A proline is the most distinctive residue on the surface considered here. It lies in a helix of the antirestriction protein from Desulfovibrio piger, where its ring presents a rigid, nonpolar edge and its backbone has no amide hydrogen to donate. This protein, possibly one domain of a longer chain, is our target, and the binder is a helical minibinder of 69 residues.

Target sequence: MQIKDSIVAREAMMTSIIKHFGEVAPMVEHNVFSWMNFLSEDYDGGMWDYHELSNGGFYMTPPAGMYKVHQKGNMFCEVISAQLAGIIATYFSLYSLSLRDYEDAEFYYKYICLLNEYIDQLDPKSRKLVLSALD

Starting binder: MATYEEVYEKVKAGVDWKKLSEEEQDELIEELRVLFRELAAKDDFTEEDNEVFNKARKLFRSILRSREQ

Predicted complex (target, then binder):
């Protein structure tokens, strides 16, 4: 079954992120921004979008455009779409929180698994880019 | 420490966090965490709740980002 990707309307953003992350929602969002800032010198802030996935997953995307994403740990350095950059930043945010906030680790791991399912359905080129950045 | 209602109204009116001392900013961060918890517990959100949430999370982010330099 194909996972559908829906951008959340402005008036529903609070409902969306609180449904997923409750009181820690602002920390998750902040951590995504911090990861994006770390990964890309091209990133200069702006208004992000929230994405609801039909499997129950969630991720965020930076403003539309192309981003040079440099994951220094694995030598990944590519110019990629806002969608792929957003998936990568969200993944790193959830993963790092799962390690730091052990009491909530299962909670973050759930969303990592749901995002992995979505990554698996991306076209082969996009999937390879994302997996290479996350490696 | 301000109550949920006091923080809600303060955020709605607007907060110039840059004029706050570091101690006041720390207190505001804790007040915002309480605000987020109470908002997360609501069954239905009004348009006003959404406005306050958006202002609160931007305020929260701004203070945290300033601390990361």
């Amino acid at each position: 079954m194909q996972i559908k990707d829906s951008i959340v309307a402005r008036e529903a953003m609070m409902t969306s992120i609180i449904k997923h992350f409750g009181e820690v929602a602002p920390m998750v969002e902040h951590n995504v921004f911090s990861w994006m800032n770390f990964l890309s010198e091209d990133y200069d802030g702006g208004m992000w979008d929230y994405h609801e996935l039909s499997n129950g997953g969630f991720y965020m995307t930076p403003p539309a455009g192309m981003y040079k994403v440099h994951q220094k740990g694995n030598m990944f350095c590519e110019v990629i779409s806002a969608q792929l950059a957003g998936i990568i930043a969200t993944y790193f945010s959830l993963y790092s929180l799962s390690l730091r906030d052990y009491e909530d680790a299962e909670f973050y791991y759930k969303y990592i698994c749901l995002l992995n399912e979505y990554i698996d359905q991306l076209d082969p080129k996009s999937r390879k880019l994302v997996l290479s950045a996350l490696d | 420490m301000a109550t949920y209602e006091e923080v809600y109204e303060k955020v709605k009116a607007g907060v110039d966090w840059k004029k706050l001392s570091e101690e006041e900013q720390d207190e505001l961060i804790e007040e915002l965490r309480v605000l987020f918890r109470e908002l997360a517990a609501k069954d239905d959100f009004t348009e006003e709740d959404n406005e306050v949430f958006n202002k609160a999370r931007k305020l929260f982010r701004s203070i945290l980002r300033s601390r990361e330099q």

All structures and effects on binding are computed, so they are presumably sensible estimates but not measurements. Each variant is compared with the parent sequence, meaning the best design up to that point. Edits always refer to the binder. The starting design has no reliably modelled position on the target.

## Variant 1: positions 40 and 50

With A40->F/N50->D, predicted binding is reduced. The binder gains an aromatic ring on helix 2 and a negative charge on helix 3. Neither sequence docks convincingly, so no contact explains the difference, and both edits are dropped.

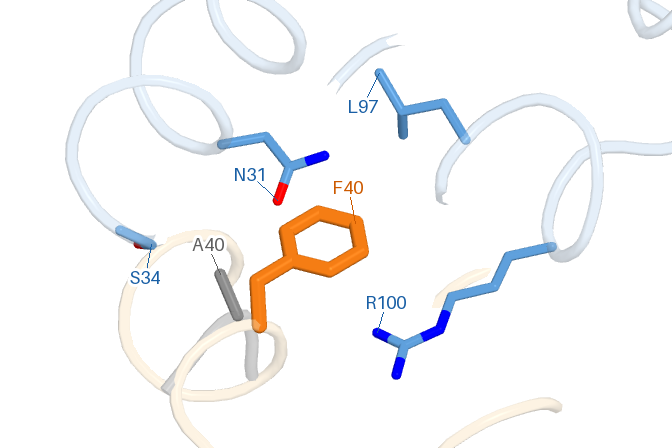
A40->F near target N31, S34, L97 and R100, with the old binder laid onto the new pose; close-ups show the old side chain in gray, the new one in orange and target residues in blue. Throughout, dashed lines are the polar contacts of just the one model drawn; only those that persist from model to model count as bonds in the text.

## Variant 2: positions 37, 45 and 57

The modelled interface deteriorates with R37->K/F45->L/R57->E. These edits keep a positive charge on helix 2, remove a ring from a loop and reverse a charge on helix 3. The placement stays uncertain, and we cannot single out a cause.

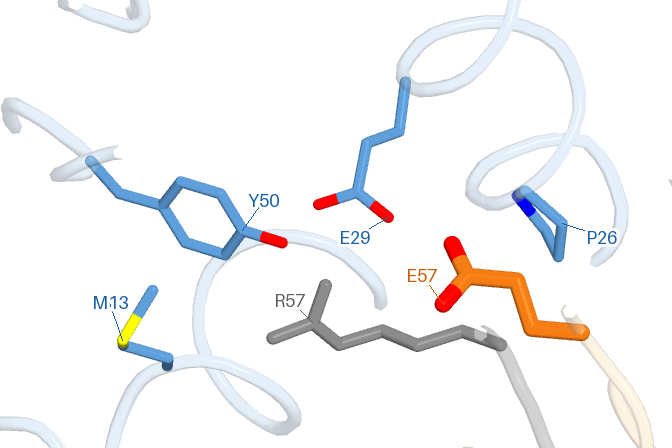
R57->E with target M13, P26, E29 and Y50.

## Variant 3: position 50

N50->A on its own reduces predicted binding. A polar amide on helix 3 shrinks to a methyl group. Alanine generally suits a helix, but that is not enough here to produce a dependable pose.

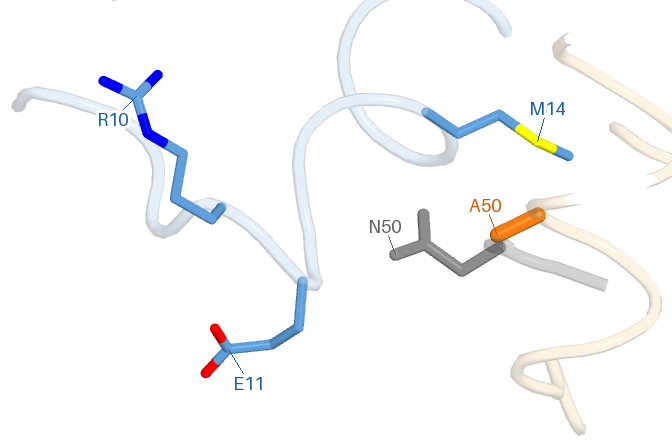
N50->A beside target R10, E11 and M14.

## Variant 4: positions 50, 61 and 68

For N50->Q/R61->I/E68->L, predicted binding is lower than for the parent sequence. Helix 3 receives a longer amide and trades two charged residues for hydrophobic ones. Nonpolar surface helps when it has something to cover, and no trustworthy contact emerges here.

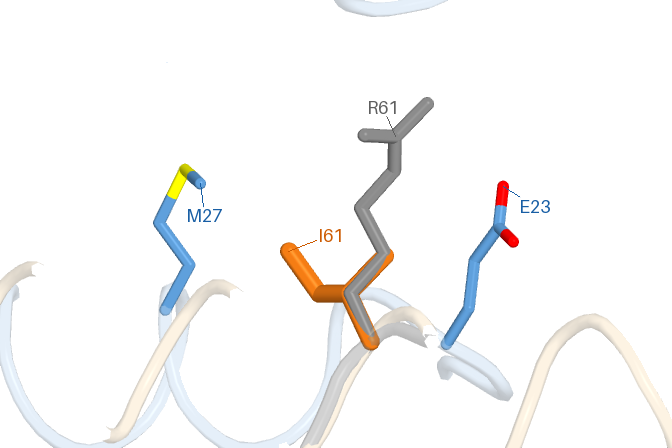
R61->I near target E23 and M27, with the old binder superimposed on the new pose.

## Variant 5: positions 36, 37 and 45

F36->Y/R37->Q/F45->L makes the modelled interface deteriorate. Helix 2 gains a hydroxyl and loses a positive charge, while the loop loses its phenylalanine ring. With the docking unresolved, these effects cannot be separated.

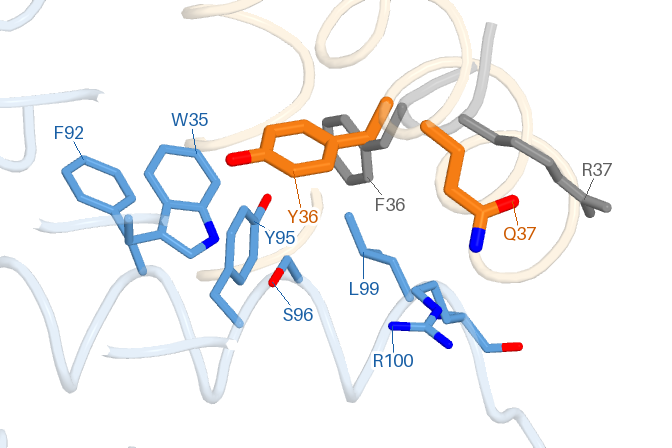
F36->Y and R37->Q near target W35, F92, Y95, S96, L99 and R100, with the old binder laid onto the new pose.

## Variant 6: positions 36 and 37

Predicted binding falls with F36->R/R37->K. A hydrophobic ring on helix 2 becomes a flexible, charged side chain, and its neighbour remains basic. Again there is no credible pose to interpret.

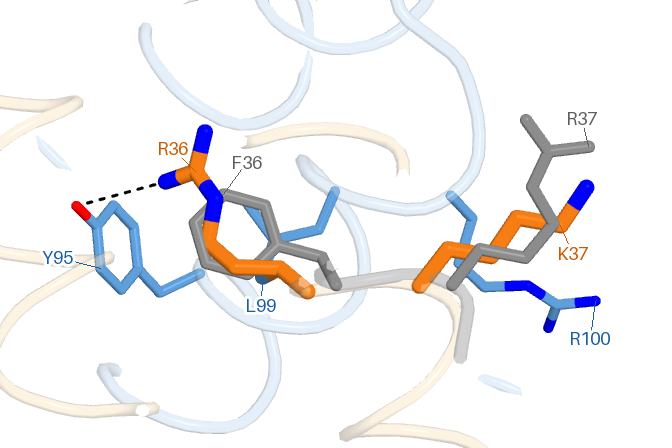
F36->R and R37->K near target Y95, L99 and R100, with the old binder overlaid on the new pose.

## Variant 7: positions 57, 61 and 68

R57->Q/R61->K/E68->Q also reduces predicted binding. All three residues on helix 3 stay long and polar, although two lose their charge. The binder still finds no definite place on the target.

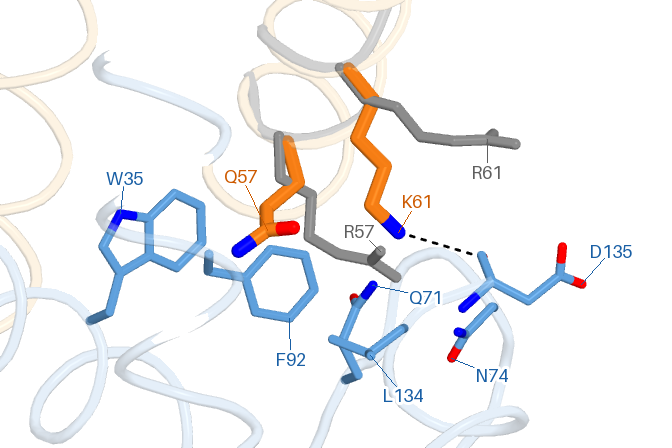
R57->Q and R61->K near target W35, Q71, N74, F92, L134 and D135, with the old binder laid onto the new pose.

## Variant 8: position 40

With A40->I, the modelled interface deteriorates. Both isoleucine and the phenylalanine tried earlier are larger than alanine, so this helix 2 position may have little room. That inference is weak, since none of these designs docks reliably.

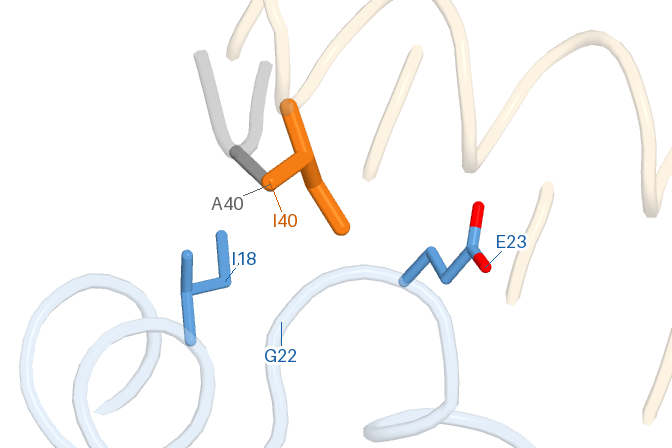
A40->I with target I18, G22 and E23.

## Variant 9: position 37

R37->S lowers predicted binding. Serine has neither the reach nor the charge of arginine. Every replacement of R37 so far has been part of an unfavorable variant, but only this one isolates the position, and the uncertain pose offers no explanation. The starting design remains the parent sequence.

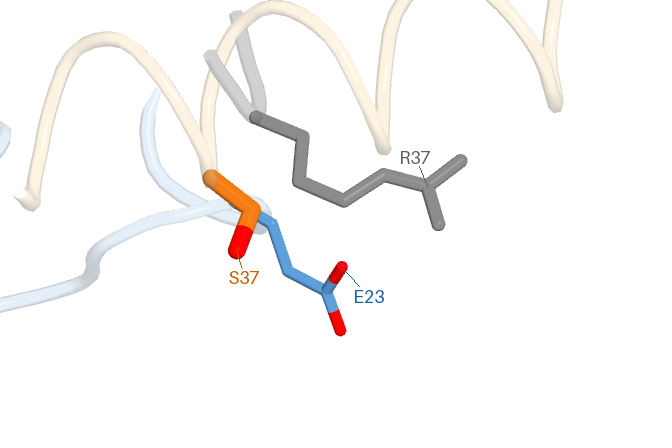
R37->S beside target E23.

## Variant 10: position 54

N54->D improves predicted binding and is carried forward. The edit turns a neutral amide on helix 3 into a carboxylate of nearly the same size, and the binder now has a pose we can interpret.

Yet D54 makes no persistent contact with the target. It might act through the binder's own charge balance or side-chain arrangement, but the contacts do not tell us. An edit can matter to a prediction without touching the partner.

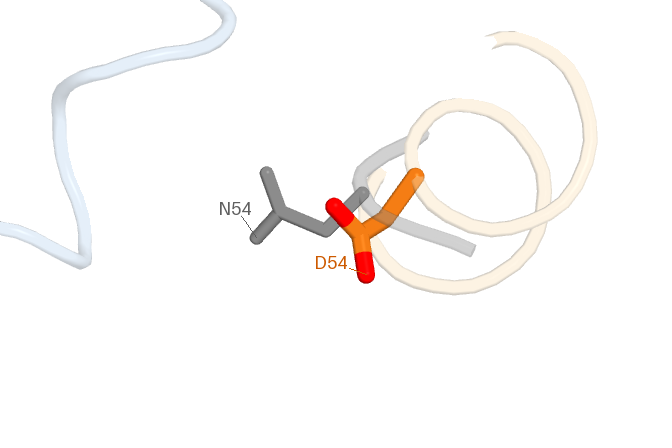
N54->D, with no target residue close enough to be drawn.

## Variant 11: position 67

The modelled interface improves with R67->Q, which joins D54 in the parent sequence. Neither arginine nor glutamine at this position, near the end of helix 3, touches the target consistently.

The changes occur elsewhere. Binder R57 comes to rest against target M14, binder F45 leaves that methionine, and binder E68 loses a hydrogen bond to target S34. This suggests a small resettling of the binder, though it does not show why the result is better.

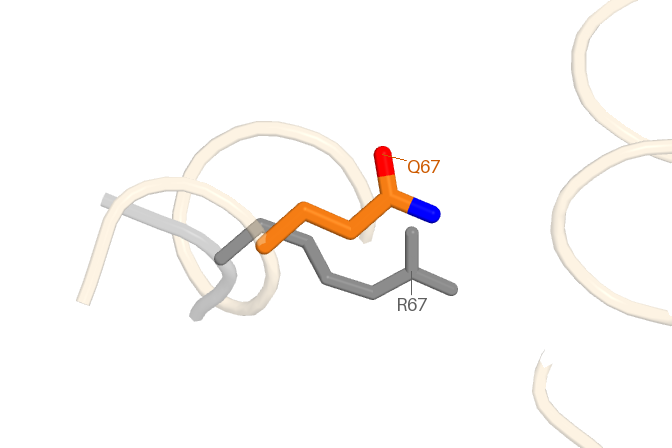
R67->Q, which has no target residue near enough to show.

## Variant 12: positions 36 and 68

With F36->Y/E68->N, predicted binding is sharply reduced. In the parent sequence, binder F36 lies against target E23 and P26, and binder E68 forms a hydrogen bond with target H30. The variant no longer has a reliable pose.

Tyrosine adds a hydroxyl that could be costly to bury beside the proline. Asparagine is shorter than glutamate and uncharged, so it may fail to hold the histidine. Either could account for the loss, and both are discarded.

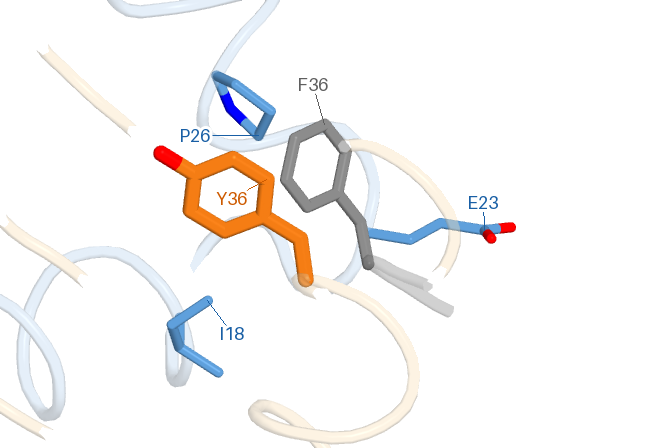
F36->Y with target I18, E23 and P26.

## Variant 13: position 68

E68->V alone greatly reduces predicted binding. The hydrogen bond from binder E68 to target H30 is no longer possible, and the whole placement becomes uncertain.

Valine is short, nonpolar and a poorer helix former than glutamate. Leucine, glutamine and asparagine here also appeared in unfavorable variants, though alongside other edits. The simplest inference is that this position benefits from a carboxylate long enough to reach H30, so E68 stays.

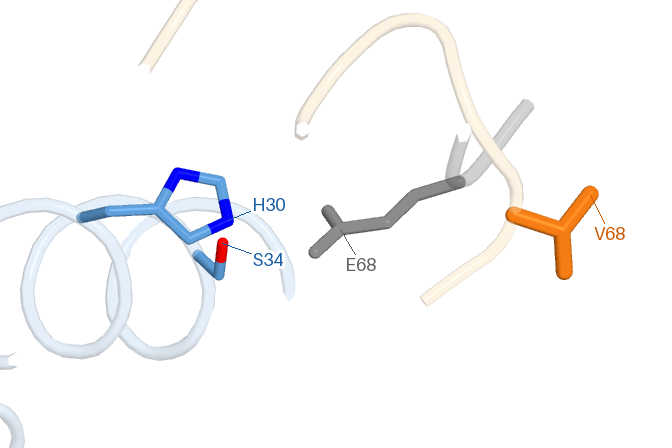
E68->V near target H30 and S34.

## Variant 14: positions 39 and 61

L39->F/R61->Q brings a large improvement in predicted binding, and both edits are kept. Previously, binder R61 hydrogen-bonded to target H30 and leaned on target F33. Q61 instead hydrogen-bonds to the backbone of target P26 and to target E29, while resting against H30. Binder R57 also shifts from target M14 to E29.

Glutamine's amide can both donate and accept hydrogen bonds, and its shorter reach seems to suit this stretch of target helix. On binder helix 2, neither L39 nor F39 has a lasting target contact at this stage. The visible changes point toward Q61, but the ring could contribute indirectly, so the gain belongs to the pair.

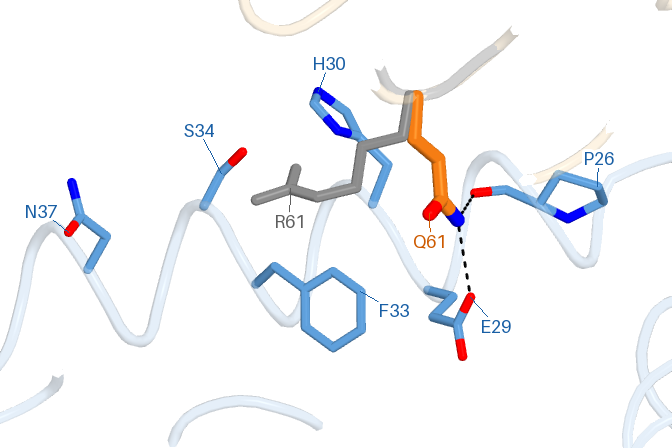
R61->Q with target P26, E29, H30, F33, S34 and N37.

## Variant 15: positions 53 and 61

The modelled interface deteriorates severely with F53->K/Q61->E. Binder F53 had covered target M14, I18 and P26, and Q61 had supplied the hydrogen bonds just described. The variant loses its well-defined pose.

Both edits are chemically suspect. Lysine brings a charge to a hydrophobic patch. Glutamate resembles glutamine in shape, but normally cannot donate a hydrogen bond to a backbone carbonyl and would be expected to repel target E29. We cannot apportion the loss, and neither edit is retained.

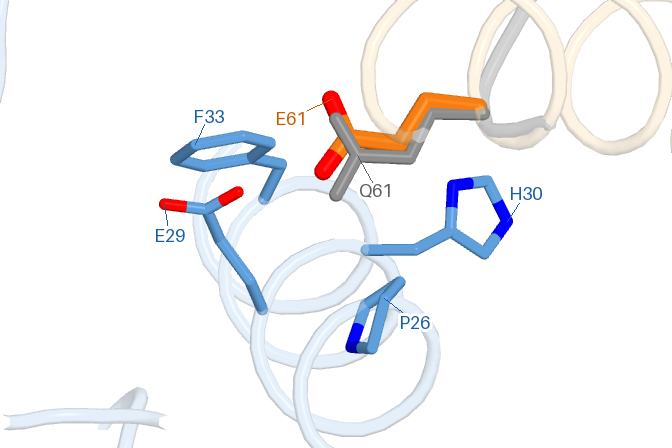
Q61->E near target P26, E29, H30 and F33, with the variant laid onto the earlier design's pose.

## Variant 16: positions 18, 50 and 53

Predicted binding is improved by K18->E/N50->V/F53->W, and all three edits enter the parent sequence. Binder N50 only grazed target M14, whereas V50 sits against it. W53 keeps the phenylalanine's contacts with target M14, I18 and P26 and extends to A25. Binder residue 18, in a loop, has no regular target contact before or after.

Fuller coverage of the hydrophobic patch is a plausible reason for the gain. Valine offers more nonpolar bulk than the alanine tried at position 50, without the polar ends of aspartate or glutamine, although those were tried before the binder had a reliable pose. No variant isolates any of the three edits.

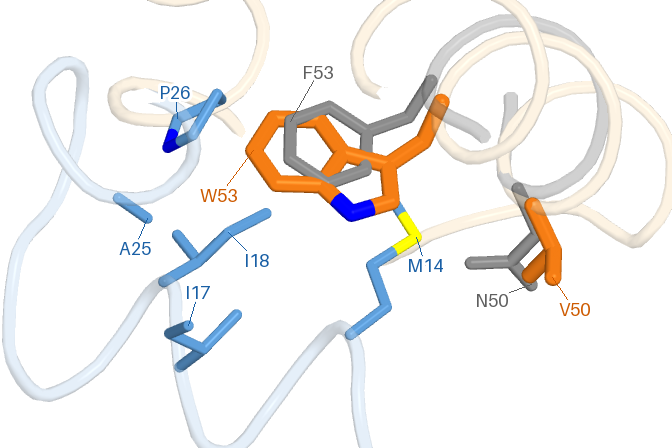
F53->W and N50->V with target M14, I17, I18, A25 and P26.

## Variant 17: position 61

Q61->K reduces predicted binding. The hydrogen bonds to the target's P26 backbone and E29 disappear, along with the contact with H30. Lysine lies against target F33 instead, as arginine did.

One might expect a positive charge to pair with E29, but no such salt bridge is modelled. The longer side chain seems to overshoot the spot where the amide fits. This single edit supports a role for Q61 itself, which is retained.

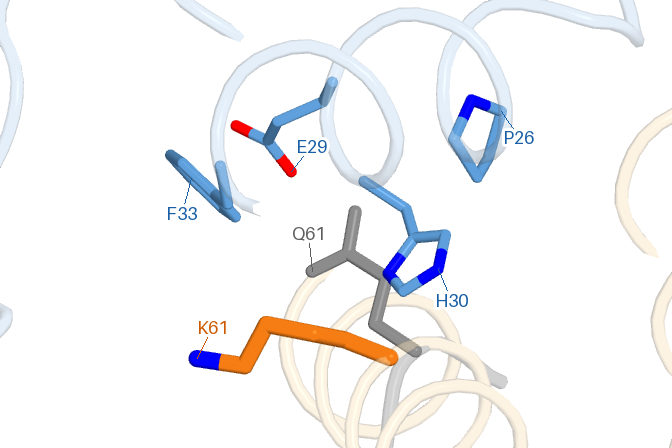
Q61->K with target P26, E29, H30 and F33.

## What the target wants from a binder

The best design is variant 16, which carries K18->E/L39->F/N50->V/F53->W/N54->D/R61->Q/R67->Q. Its predicted binding is much improved over the start, and its interface is modelled with confidence.

Final binder: MATYEEVYEKVKAGVDWEKLSEEEQDELIEELRVLFREFAAKDDFTEEDVEVWDKARKLFQSILRSQEQ

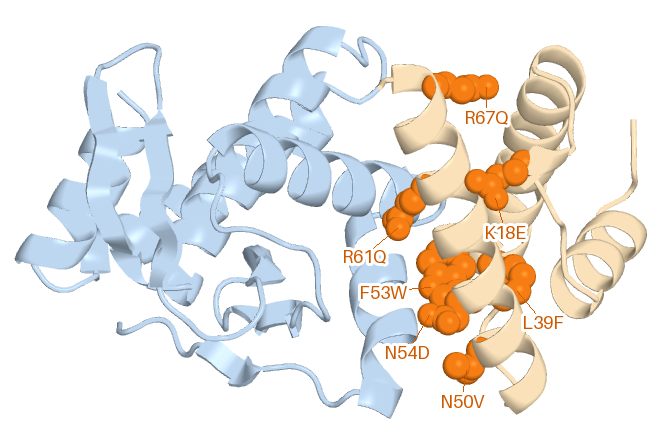
The whole final complex, with the target in pale blue, the binder in pale orange and the side chains that differ from the start as orange spheres.

The predictions favor hydrophobic coverage of the target surface from M14 to M27. Binder W53 spans target M14, I18, A25 and P26, while binder F45, V50 and now also F39 gather on M14, with F45 reaching I18 too. Binder F36 and F60 flank the target's proline, and F60 and L64 cover target M27. These positions appear to suit aromatic or aliphatic side chains, with a large ring at 53. Binder A40 lies against target G22 and E23, where a small residue is tentatively preferred.

Around this patch, the predictions favor well-placed polar groups. Binder R37 and R57 form salt bridges with target E23 and E29, respectively. The clearest single-edit evidence supports glutamine at binder position 61, bonding to the target's P26 backbone and E29, and glutamate at 68, bonding to target H30. D54 and Q67 are also favored, although neither holds the target directly.

The models argue against lysine at 61 and valine at 68. With less certainty, they also discourage a charge at 53, an acid at 61, a more polar residue at 36, extra bulk at 40 and removal of the arginine at 37.